Engineer: The target is the FKBP-type PPIase domain of Rhodospirillum rubrum trigger factor: GDLVVIDFIGKLDGEAFEGGSAEAYDLELGSNSFIPGFEDQLIGATAGEARTVTVSFPEDYPAAHLAGKETVFDVTVKEVKQAVVP

The starting design is a nanobody: QVQLVESGGGLVQPRGSLRLSCAASGFIDDIDYMSWYRQAPGKEREMVSTIDMSGGSTNYSDSVKGRFTISRDNAKNTVYLHMNSLKPEDTAVYYCNAKSSIRWPWGQGTQVTVSS

This is the structural model for those sequences.
Amino acid sequence: GDLVVIDFIGKLDGEAFEGGSAEAYDLELGSNSFIPGFEDQLIGATAGEARTVTVSFPEDYPAAHLAGKETVFDVTVKEVKQAVVP
Amino acid sequence: QVQLVESGGGLVQPRGSLRLSCAASGFIDDIDYMSWYRQAPGKEREMVSTIDMSGGSTNYSDSVKGRFTISRDNAKNTVYLHMNSLKPEDTAVYYCNAKSSIRWPWGQGTQVTVSS
């Protein structure tokens, strides 16, 4: 999958939460390294695009204050790089 | 990025024991929880055990309580799953997972097969 460089800010019930934001984060789409559903909502994104990504934490998530909660992320796609295989 | 490498899987007799290892590298000081999951053929992936990386608190699914123990070695950045009293129903691919809020990297999995 493509490599994207993103900024994101995550919110729980409209408030930013710790661990839910990053700047200039390198993410390979399809790497399955984010909460399920996050990467899927960035497929086809282009540089400069803003997207709203909505994901829910599973009910069995170990941190009770997040378990079963819906979170919303304001994502800015800064770069899209095509994967290069040597 | 956090990279996870599992080892220790294999073929074991019923009522036998096995120790799985998960070595973490990269941004490991960002990890809040490390977990073992498993997926048997035809079934959904299920949580087996979780350990809180700061306080060491552990949690287990009902199906493994009393038989499996999760532990960590901070000096080696490694988490273990000590599996005792193994049953054929424990046959599955076992996956290591780390959680830091929305970042949920997975290992490639290690096969555990309990013969009948």

How does it sit?

Analyst: All structures and binding outcomes here are computed, not measured. Numbering is sequential along each chain, not an antibody scheme. The binder leads with CDR3, where Ile102 nestles among the target's Phe8, Phe34, Ile35, Phe38 and Phe73. Beside it, Arg103 lies against target Tyr25 and Phe34, and Trp104 against target Ile35, Pro36, Pro58 and Tyr61. In CDR1, Tyr33 rests on target Pro62 and Ala63.

Engineer: Take that as the template, meaning the best design so far. What do I102K and W104Y do to the interaction?

Analyst: They are predicted to loosen it greatly, leaving no reliable pose. Lysine would bring a charge into a hydrophobic pocket, and tyrosine offers less surface than tryptophan. Either could be responsible.

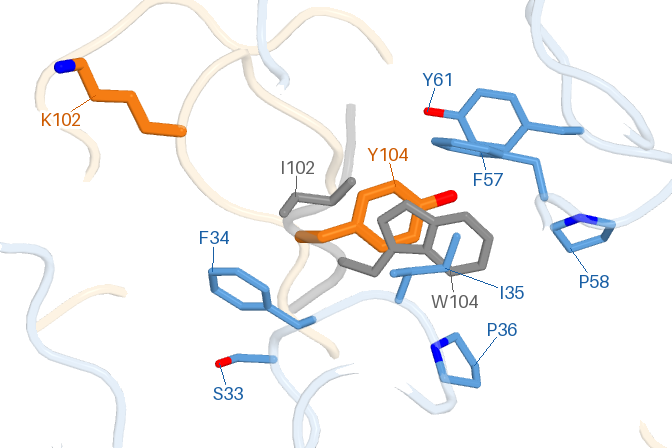
I102K and W104Y laid onto the earlier pose near target Phe34, Ile35 and Tyr61, with old side chains gray, new ones orange and target residues blue. Only one of the repeated predictions is pictured each time, with dashes for its possible hydrogen bonds; the discussion ignores those that don't recur across predictions.

Engineer: Is the R103V, P105V variant stronger or weaker than the template?

Analyst: Weaker, by prediction, and its placement is uncertain. Valine probably cannot match arginine's reach to target Tyr25 and Phe34. Pro105 only grazes target Ser33, but may brace the loop.

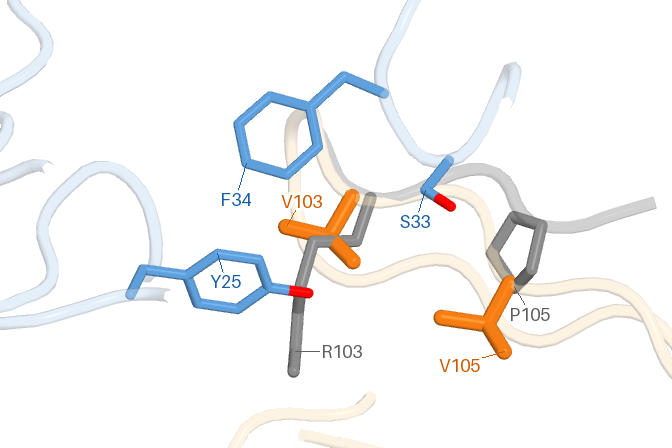
R103V and P105V with target Tyr25, Ser33 and Phe34.

Engineer: Does the K99A, I102P variant gain or lose affinity?

Analyst: It gains a great deal of predicted affinity and becomes the template. Pro102 keeps isoleucine's pocket contacts and backbone hydrogen bond to target Ile35, perhaps while stiffening the loop. Ala99 retains target Tyr61 and adds Pro62. The framework also engages target Asp60, through a hydrogen bond from Tyr37 to its backbone and a salt bridge from Arg45. Removing the long lysine may allow that approach, though neither replacement is tested alone.

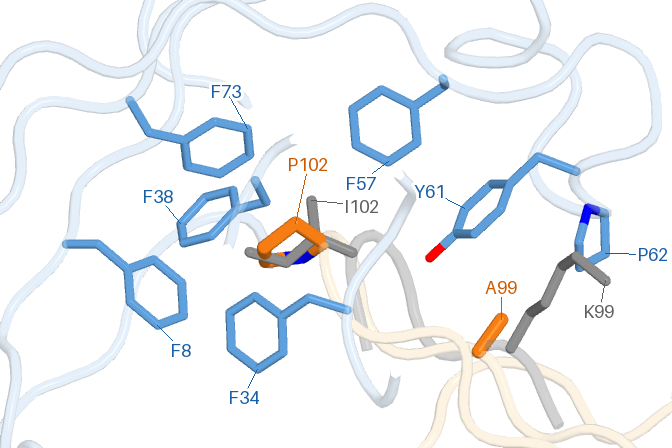
K99A and I102P with target Phe8, Phe34, Tyr61, Pro62 and Phe73.

Engineer: With S35W, would you call the binder stronger or weaker?

Analyst: Much weaker in the prediction, with no dependable pose. The binder's Ser35, in CDR1, just brushes target Pro62, and there is probably no room there for tryptophan.

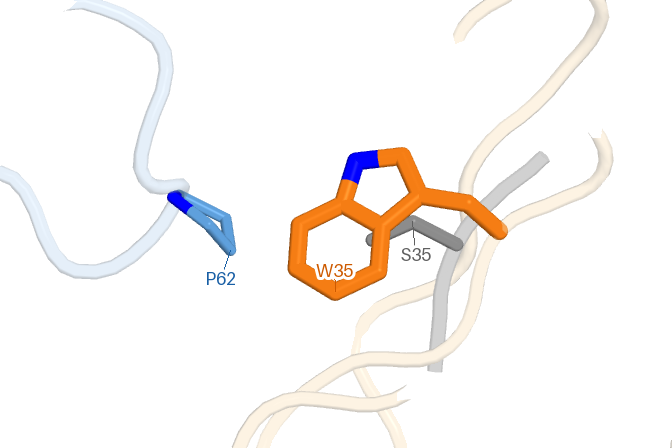
S35W beside target Pro62.

Engineer: Evaluate D32E with S100F: better, worse or equivalent?

Analyst: A better predicted binder, so both carry forward. Glu32 skims target Glu18 and Gly19, where aspartate made no lasting contact. Phe100 adds a light touch on target Tyr25 to serine's on Tyr61. Binder Ser101 gains a hydrogen bond to the target's Gly19 backbone, while bonds from Ser101 and Arg103 to target Tyr61 disappear. These shifts don't clearly explain the gain.

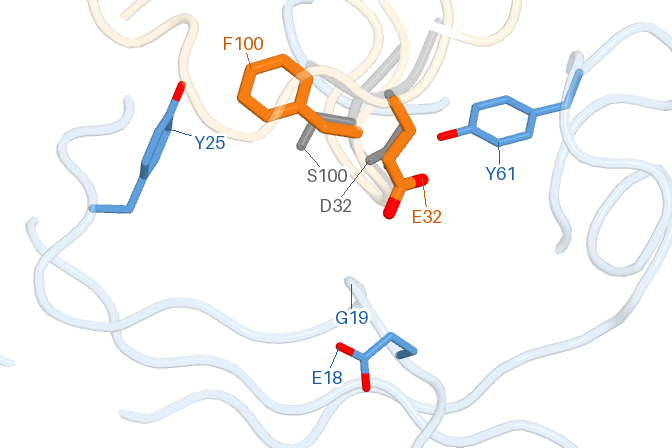
D32E and S100F with target Glu18, Gly19, Tyr25 and Tyr61.

Engineer: If the binder carried E32M and S35N, would binding strengthen?

Analyst: No, it is expected to weaken. Met32 loses the faint contact with target Glu18, while Asn35 presses more firmly than serine on target Pro62. The hydrogen bonds just described switch back, so the loop may be seated differently, but the cause is unclear.

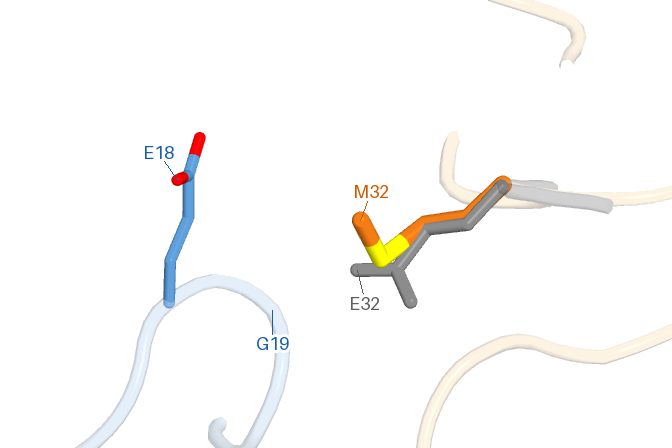
E32M near target Glu18 and Gly19.

Engineer: What do A99L and P102Y do to the interaction?

Analyst: They loosen it sharply in the model, and no pose is trustworthy. Both enlarge snugly placed residues, so crowding seems likely, against target Tyr61 and Pro62 or inside the phenylalanine pocket.

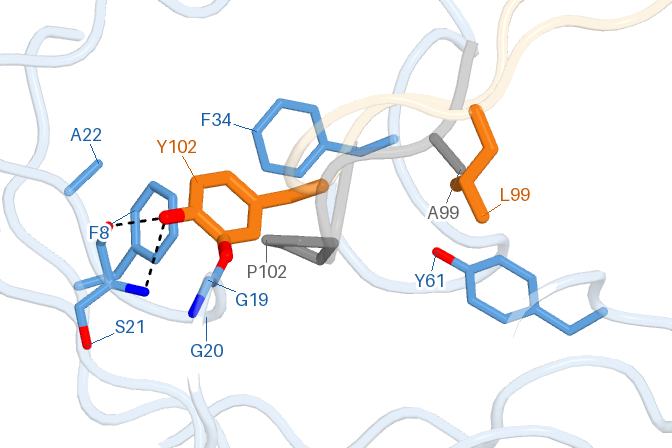
A99L and P102Y with target Phe8, Phe34 and Tyr61.

Engineer: Which describes the Y33M, P102V, P105T variant, stronger or weaker?

Analyst: Far weaker, as computed. Met33 keeps tyrosine's partners, target Pro62 and Ala63. Val102 picks up target Phe57 but stops packing against Ile35 and Phe38, and Thr105 lets go of target Ser33. Losing both prolines may slacken the loop, though the blame can't be divided.

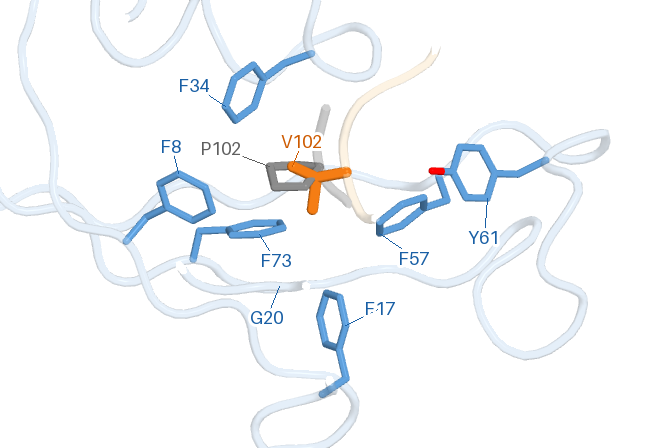
P102V among target Phe8, Phe34, Phe57 and Phe73.

Engineer: Do E32L, S101P and P102A gain or lose affinity?

Analyst: They lose predicted affinity heavily. Ala102 keeps the backbone bond, but of the pocket's rings it reaches only target Phe73, suggesting it is too small. Pro101 gives up serine's hydrogen bond to target Gly19 and leans on Gly19, Tyr61 and Leu66. Leu32 finds no stable partner.

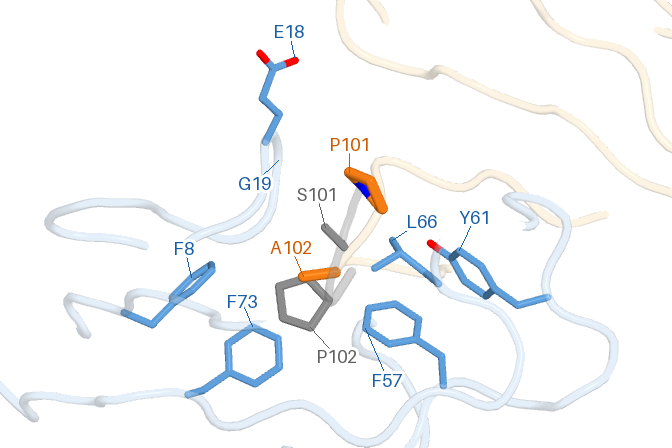
S101P and P102A with target Gly19, Tyr61, Leu66 and Phe73.

Engineer: With F100I, P102W and P105A, is the result stronger or weaker?

Analyst: Predicted to be much weaker, without a settled pose. Tryptophan plausibly overfills proline's pocket, although the light contacts of binder positions 100 and 105 are also at stake.

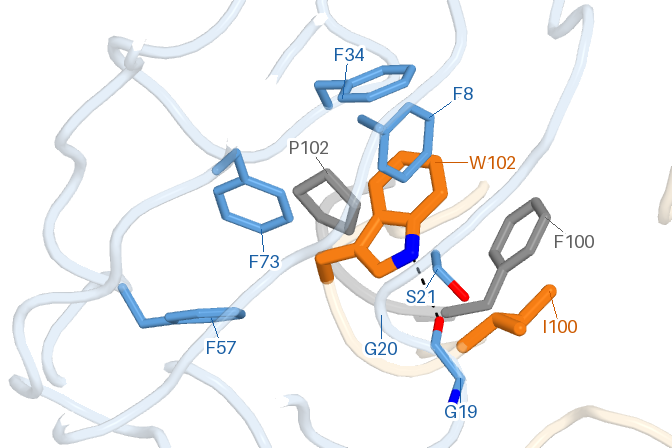
F100I and P102W with target Phe8, Gly19, Phe34 and Phe73.

Engineer: How do you rate P102V, R103W and W104F?

Analyst: A worse binder, computationally. Here Val102 preserves all of proline's contacts. Trp103 keeps arginine's partners, adds target Ala22 and hydrogen-bonds to Tyr25, while the smaller Phe104 loses target Pro36. That loss or a more flexible loop could outweigh the additions.

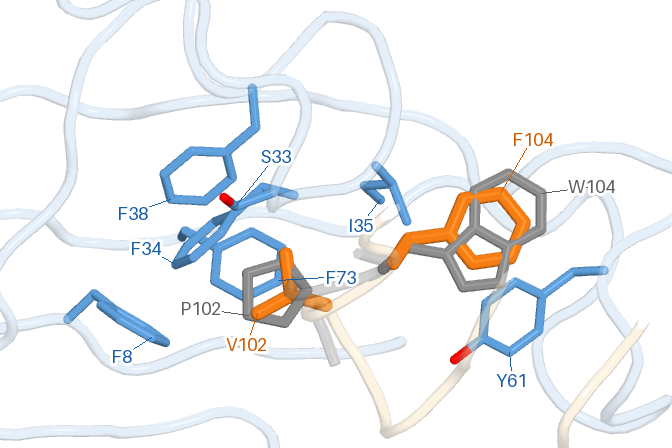
P102V and W104F with target Ser33, Phe34, Ile35 and Tyr61.

Engineer: Would S101I make binding stronger?

Analyst: No, the prediction is weaker binding. Isoleucine spreads over target Phe17, Gly19, Phe57, Tyr61 and Leu66, but forfeits serine's hydrogen bond to Gly19. The extra contact doesn't pay, perhaps because a branched side chain strains this turn.

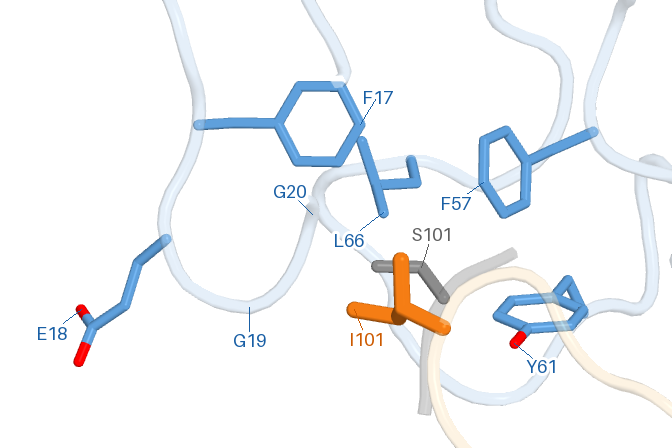
S101I among target Phe17, Gly19, Phe57, Tyr61 and Leu66.

Engineer: What happens to the interaction with A99L and P105L?

Analyst: It is modelled as far looser, with no credible pose. Both variants carrying Leu99 fare this way, suggesting little space beside target Tyr61 and Pro62. Yet both include another replacement, here of the proline resting on target Ser33.

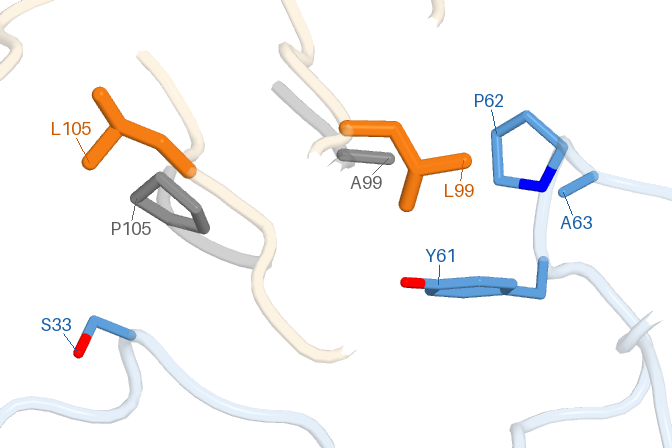
A99L and P105L with target Ser33, Tyr61 and Pro62.

Engineer: Is the S101G variant stronger or weaker?

Analyst: Stronger, by prediction, and it is the new template. Glycine gives up serine's contacts with target Gly19 and Phe57, keeping just the backbone hydrogen bond to Tyr61. So losing the Gly19 bond probably isn't what hurts isoleucine. This position seems to favor minimal bulk or backbone freedom.

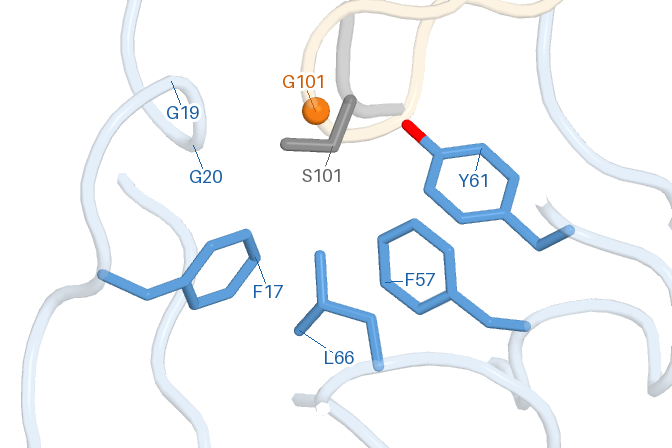
S101G near target Gly19, Phe57 and Tyr61.

Engineer: Does affinity rise or fall with E32Q and P102Y?

Analyst: Predicted affinity falls steeply. Tyr102 keeps the backbone bond but shifts toward target Gly19 and Gly20, no longer packing on Ile35 or Phe38, as if too long for the pocket. Gln32 loses glutamate's fleeting contacts.

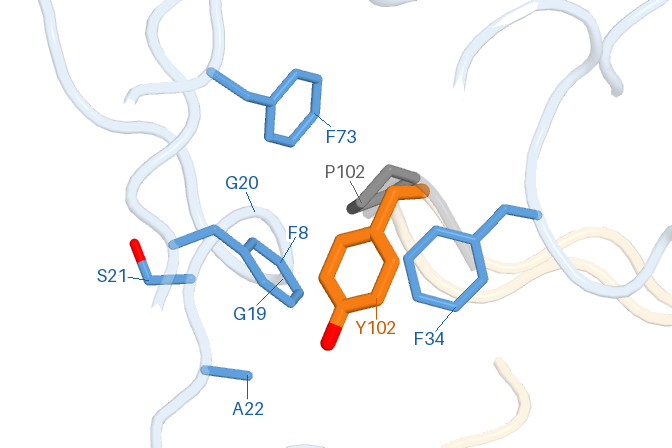
P102Y with target Phe8, Gly19, Gly20, Phe34 and Phe73.

Engineer: With D30K, E32L and F100T, is the binder stronger or weaker?

Analyst: It is expected to be stronger, and all three are kept. Leu32 now rests against target Glu18, and Thr100 settles on Gly19, which phenylalanine only grazed. Binder Trp104 trades target Pro36 for Pro62. Position 30 has no lasting contact either way, but shedding two negative charges may suit this acidic target. No replacement earns the credit alone, and Leu32 also appears in a much poorer variant.

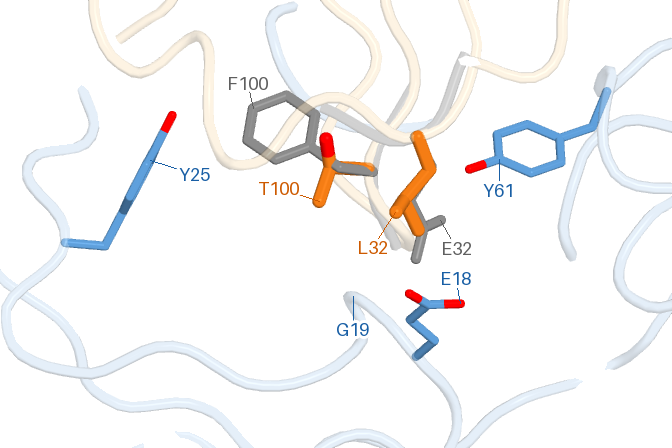
E32L and F100T with target Glu18, Gly19, Tyr25 and Tyr61.

Engineer: Which design is best overall?

Analyst: That one, with a confidently modelled interface and far better predicted binding than the start: QVQLVESGGGLVQPRGSLRLSCAASGFIDKILYMSWYRQAPGKEREMVSTIDMSGGSTNYSDSVKGRFTISRDNAKNTVYLHMNSLKPEDTAVYYCNAATGPRWPWGQGTQVTVSS

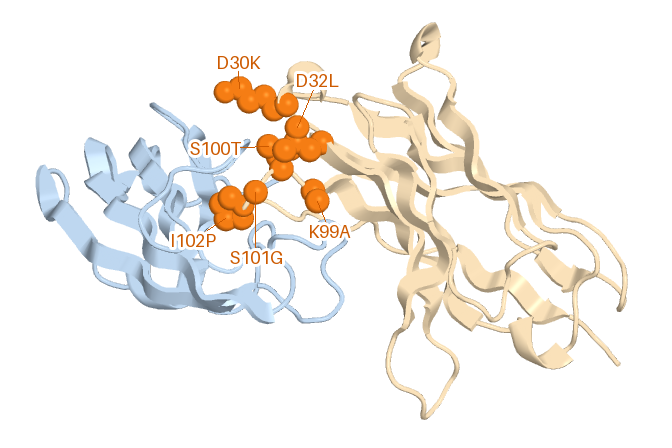
The final complex, with the target pale blue, the binder pale orange and side chains that differ from the start as orange spheres.

Engineer: So what does this target want from a binder?

Analyst: The predictions favor a compact hydrophobic residue at binder position 102, with proline faring best, filling the phenylalanine pocket while its backbone bonds to target Ile35. They favor keeping Arg103 along target Tyr25 and Phe34, a broad Trp104 over target Ile35, Pro58 and Tyr61, and Pro105 by target Ser33. Positions 99 and 101 do best small, as alanine and glycine. Around this core, binder Tyr33 covers target Pro62 and Ala63, Tyr37 and Arg45 hold target Asp60, and Leu32 and Thr100 meet target Glu18 and Gly19.

They disfavor lysine, large aromatics or alanine at 102, and added bulk at binder positions 35, 99 and 101. The evidence is cleanest at 35 and 101, where replacements appear alone; elsewhere it is inferred from combinations.